# Antibody Fv variants against ribosomal protein uS8

The target was the bacterial small ribosomal subunit protein uS8.

Target sequence: MENSIIDLVIRIKNGYMAKKEIIESPHSKYKEAILKKLMNLKFIESYSVKGKIKKNIIINLSYEEGNPAITDVKIFSKPGMRLYISYKNLKPVLSGFGYSVLSTSKGIMTDREAKKAKLGGELLFSFW

Starting Fv, numbered sequentially along each chain: VH: EVTLKESGPALVKPTQTLTLTCTFSGFSLSKSGVPAGWIRQPPGKALEWLANILGSPRKAYNPSLKNRLTISKDTSKNQVVLTMTNMDPVDTATYYCARHTESGALVWGQGTMVTVSS VL: DIQMTQSPSSLSASVGDRVTITCLASEDIQDNLAWYQQKPGKAPKLLIYAADKLESGVPSRFSGSGSGTDYTLTISSLQPEDFATYYCQQKYDPRTTFGGGTKVEIK

All structures and binding outcomes described here came from computational prediction, and none was measured.

## VH G33D

VH G33, in CDR-H1, only grazed target L94. In the G33D mutant, predicted recognition of the target improved over the starting design. The aspartate lay against target W128 and hydrogen-bonded to it, which probably outweighed the loss of a hydrogen bond from VH R58 to the backbone of target F97. This mutant became the parent sequence.

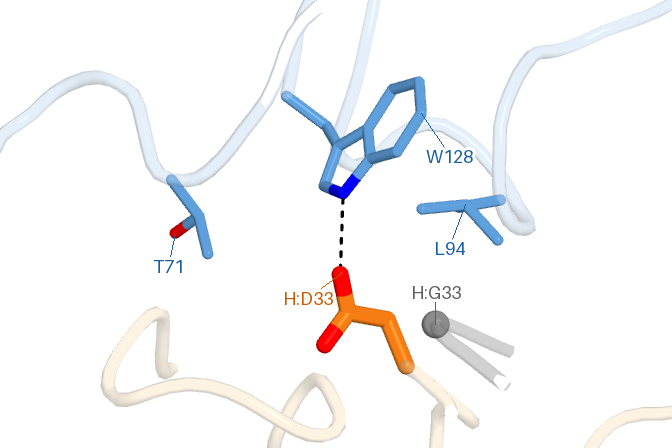
VH G33D near target T71, L94 and W128, with the old side chain gray, the new one orange and target residues blue. These views use one predicted model apiece and draw its polar contacts as dashes; the text follows the consensus of the predictions, so the two can differ.

## VH P35N/VL Y92T

VH P35, in CDR-H1, rested on target L94 and F97, while VL Y92, in CDR-L3, contacted target R112 and hydrogen-bonded to it through its own backbone. With P35N/Y92T, predicted binding was far down against the parent sequence. No reliable model of the complex emerged. A polar amide may suit the hydrophobic L94/F97 patch poorly, but either edit could have been responsible.

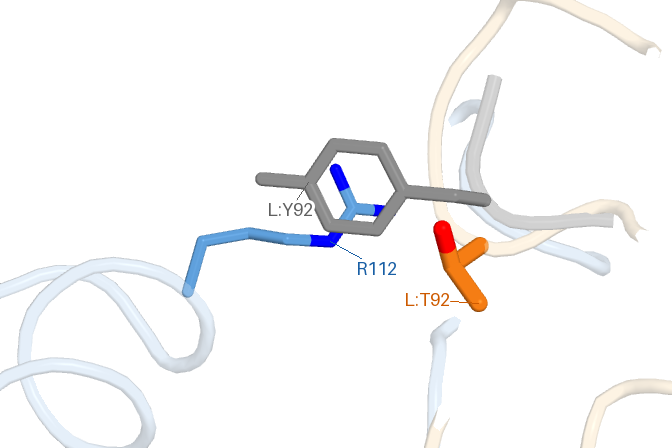
VL Y92T beside target R112.

## VH L54I/T101D

VH L54, in CDR-H2, touched target L94, F97 and W128, whereas VH T101, in CDR-H3, had no consistent partner. Compared with the parent sequence, L54I/T101D produced looser predicted binding. The isoleucine reached only F97, the aspartate found no lasting contact, and VH R58 stopped packing against target F97. Branching nearer the backbone may have left the patch less well covered, although the added charge could also have contributed.

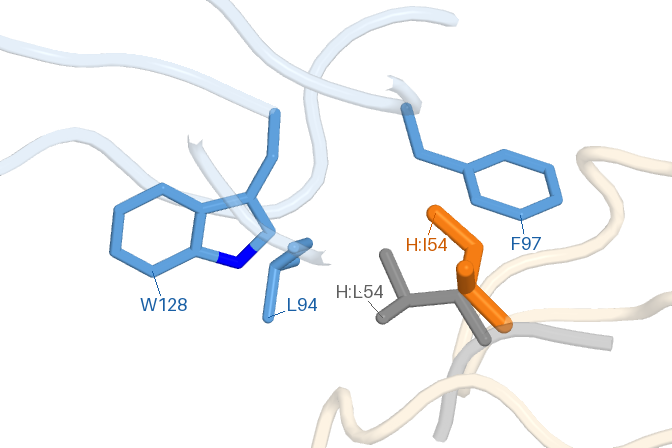
VH L54I with target L94, F97 and W128.

## VH H100Y

VH H100, in CDR-H3, sat against target S95 and shared a hydrogen bond with it. The H100Y mutant was predicted to be a much weaker binder than the parent sequence. It could not be placed on the target with confidence. I suspect the longer tyrosine could neither fit the space nor reproduce the imidazole's hydrogen-bond geometry.

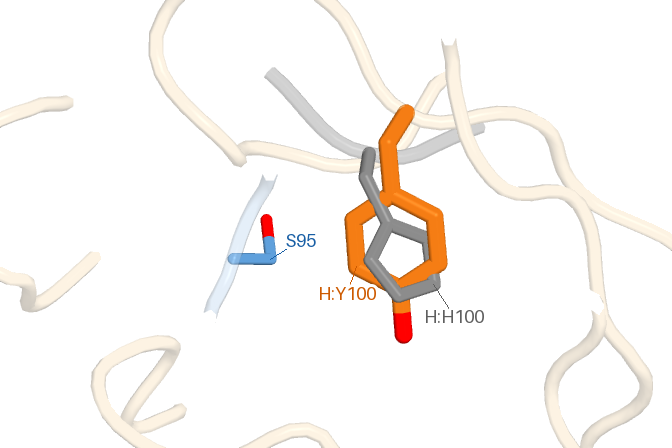
VH H100Y beside target S95.

## VL Q30Y/K91G

VL Q30, in CDR-L1, hydrogen-bonded to the backbone of target R112, and VL K91, in CDR-L3, brushed target S95 and G96. In the Q30Y/K91G mutant, modelled recognition was better than in the parent sequence. The tyrosine leaned on target K115, in a helix, while the glycine made only glancing contact with S95. The gain could have come from the new packing, from removing a long charged side chain near the target loop, or both. Both edits were carried forward.

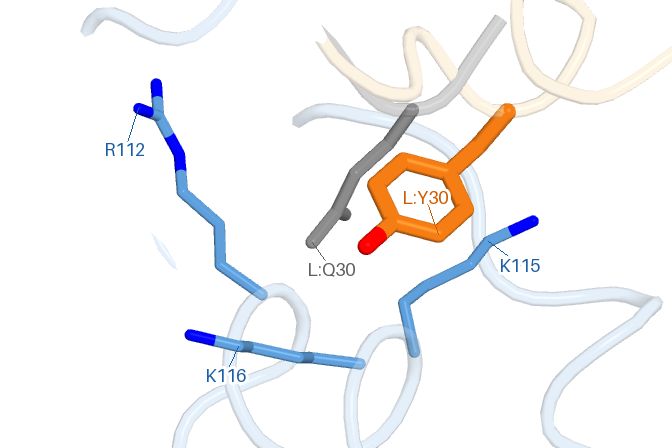
VL Q30Y with target R112, K115 and K116.

## VH S56T

VH S56, in CDR-H2, touched target N67 and hydrogen-bonded to it. S56T left predicted binding about level with the parent sequence. Threonine kept the contact but lost the hydrogen bond, suggesting that this bond contributed little. Serine was retained.

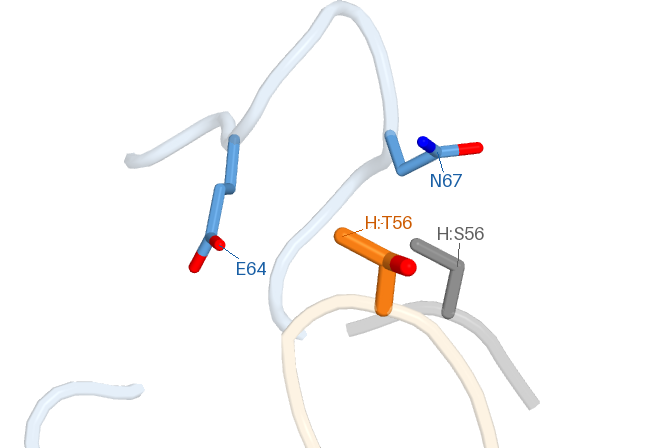
VH S56T near target E64 and N67.

## VH P35S/G104T

VH P35 lay on target L94 and F97, and VH G104, in CDR-H3, just reached target S95. P35S/G104T gave looser computed binding than the parent sequence. The serine held only F97, and VH H100 lost its hydrogen bond to S95. New contacts from the threonine to target P92 and from VH D33 to target L94 apparently did not compensate. A side chain at VH 104 may have disturbed the histidine's fit, but the two edits were not separated.

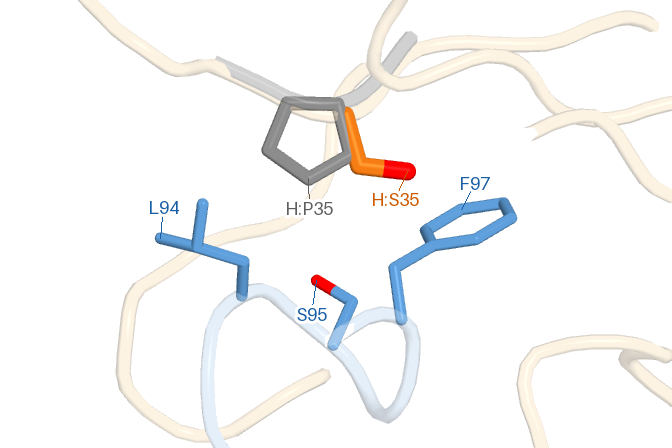
VH P35S with target L94, S95 and F97.

## VH G104L/VL Y92F

VH G104 skimmed target S95, while VL Y92 lay against target P92 and R112. The G104L/Y92F mutant was a far weaker predicted binder than the parent sequence. The leucine contacted P92 and S95, and the phenylalanine kept P92 but lost R112. Crowding of the target loop and removal of the tyrosine hydroxyl were both plausible causes. Again, extra contact at VH 104 came with a poorer result.

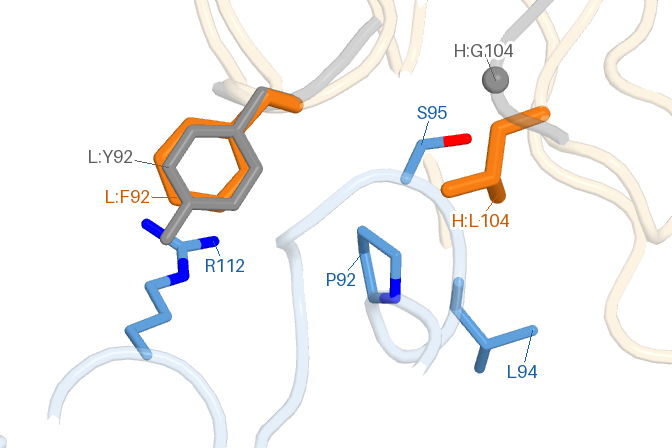
VH G104L and VL Y92F with target P92, L94, S95 and R112.

## VH L54I/G104E

VH L54 spanned target L94, F97 and W128, and VH G104 sat at the edge of target S95. In the L54I/G104E mutant, predicted recognition was far poorer than in the parent sequence. The binding mode was too uncertain to interpret. The loss exceeded that of L54I/T101D, hinting that a large acidic residue at VH 104 carried a cost of its own.

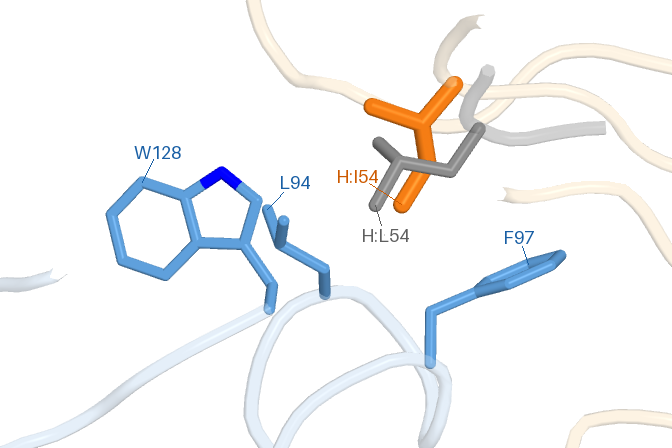
VH L54I beside target L94, F97 and W128.

## VH S56Y

VH S56 had target N67 as both its packing and its hydrogen-bond partner. With S56Y, computed binding was roughly flat against the parent sequence. The ring touched target E65 and N67 without the hydrogen bond, and VH P57 picked up target A69. As with threonine, the position seemed to accept a larger residue without profiting from it, and serine stayed.

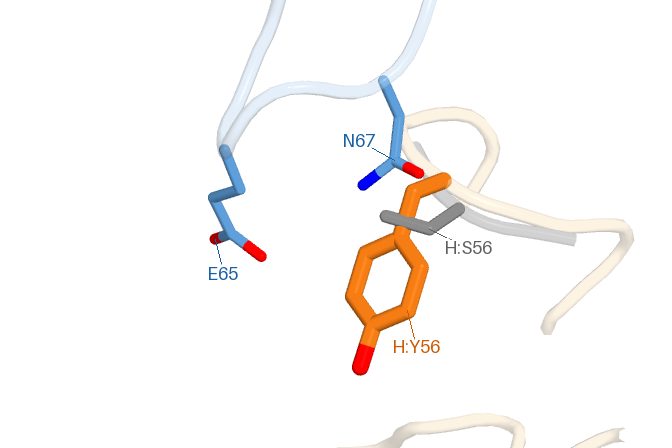
VH S56Y near target E65 and N67.

## VL G91Y

VL G91 made only marginal contact with target S95. Compared with the parent sequence, G91Y produced much looser predicted binding. The tyrosine also scarcely reached S95, so the contacts did not explain the drop. One possibility is that the bulky ring disturbed CDR-L3 or its packing within the Fv.

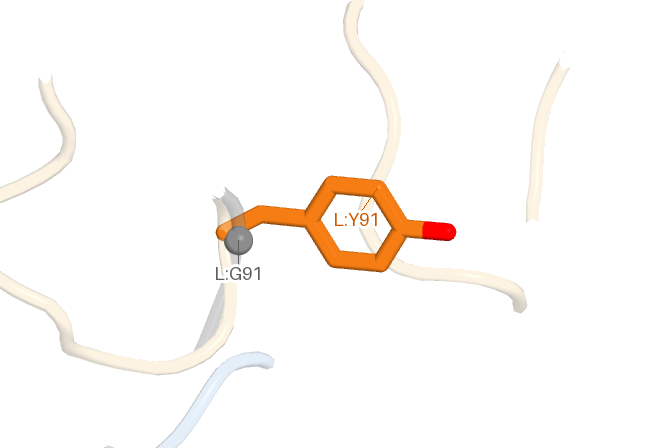
VL G91Y, with no target residue near enough to be drawn.

## VL Y30S/N32A

In CDR-L1, VL Y30 rested on target K115 and VL N32 on target P92. The Y30S/N32A mutant was predicted to be a stronger binder than the parent sequence. The serine hydrogen-bonded to K115, the alanine kept the P92 contact, and VL D28 gained both packing and a salt bridge with K115. Removing the ring may have let the lysine reach polar partners, while a methyl group plausibly suited the nonpolar proline. The edits were carried forward together.

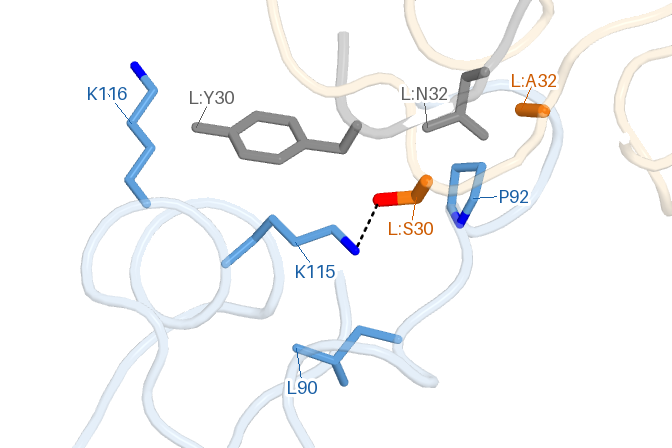
VL Y30S/N32A with target L90, P92, K115 and K116.

## VL G91L/P94Y

In CDR-L3, VL G91 lightly touched target P92 and S95, and VL P94 lay against target G96 and F97. In the G91L/P94Y mutant, modelled recognition was much poorer than in the parent sequence. The tyrosine kept the proline's contacts and added a backbone-to-backbone hydrogen bond with S95, but the leucine only grazed the target, and VL D93 lost its salt bridge to target R112. Replacing both a glycine and a proline may have reshaped CDR-L3.

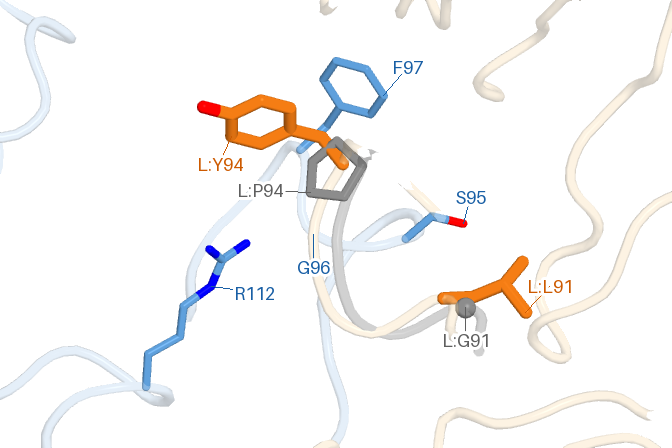
VL G91L/P94Y with target S95, G96, F97 and R112.

## VH G55S

VH G55, in CDR-H2, had no persistent contact with the target. With G55S, predicted binding was up on the parent sequence. The serine had no such contact either, but hydrogen bonds appeared from VH S56 to the backbone of target E64 and between the VL Y92 backbone and target R112. The effect was presumably indirect, perhaps through a less flexible CDR-H2. The edit was kept.

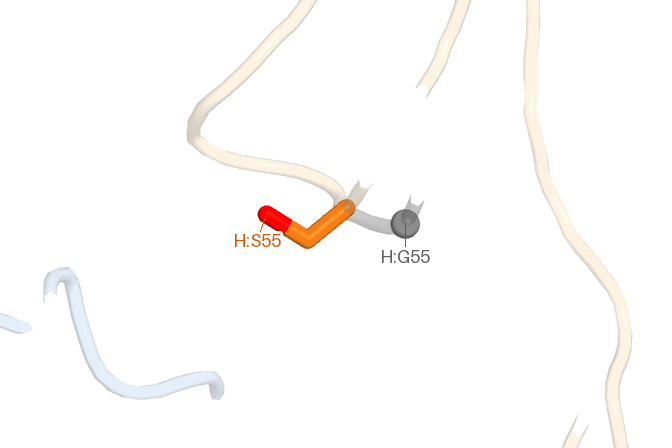
VH G55S, with no target residue close enough to show.

## VH G33D/G55S with VL Q30S/N32A/K91G

The best design of the series carried these five edits, and its predicted binding ranked far above that of the starting Fv.

Final sequence: VH: EVTLKESGPALVKPTQTLTLTCTFSGFSLSKSDVPAGWIRQPPGKALEWLANILSSPRKAYNPSLKNRLTISKDTSKNQVVLTMTNMDPVDTATYYCARHTESGALVWGQGTMVTVSS VL: DIQMTQSPSSLSASVGDRVTITCLASEDISDALAWYQQKPGKAPKLLIYAADKLESGVPSRFSGSGSGTDYTLTISSLQPEDFATYYCQQGYDPRTTFGGGTKVEIK

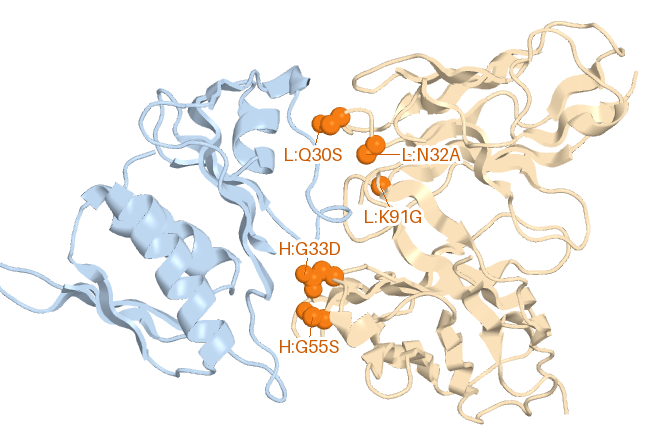
The final complex, with the target pale blue, the Fv pale orange and side chains that differ from the start as orange spheres.

## What the predictions favored

The confidently modelled final interface centered on the target loop from P92 to F97, together with W128. The predictions favored nonpolar cover for target L94 and F97 from VH P35 and L54, with VL P94 against target G96 and F97, and VL A32 and Y92 against target P92. Two polar choices were supported by single edits: histidine at VH 100 for target S95, and aspartate at VH 33 for target W128, despite the like charge of target D72 nearby.

Around this core, the favored design met the target's basic residues with acidic or hydrogen-bonding partners. VL D28 and S30 engaged target K115, VL D31 paired with target K91, and VL D93 and the VL Y92 backbone held target R112. In CDR-H2, serine was preferred to glycine at VH 55, while VH 56 accepted serine, threonine or tyrosine about equally.

The predictions disfavored tyrosine at VH 100 and bulk at VL 91, where glycine did best. On the less certain evidence of paired edits, they also argued against polar replacements for VH P35, isoleucine at VH 54, larger residues at VH G104, and replacing VL Y92 or P94.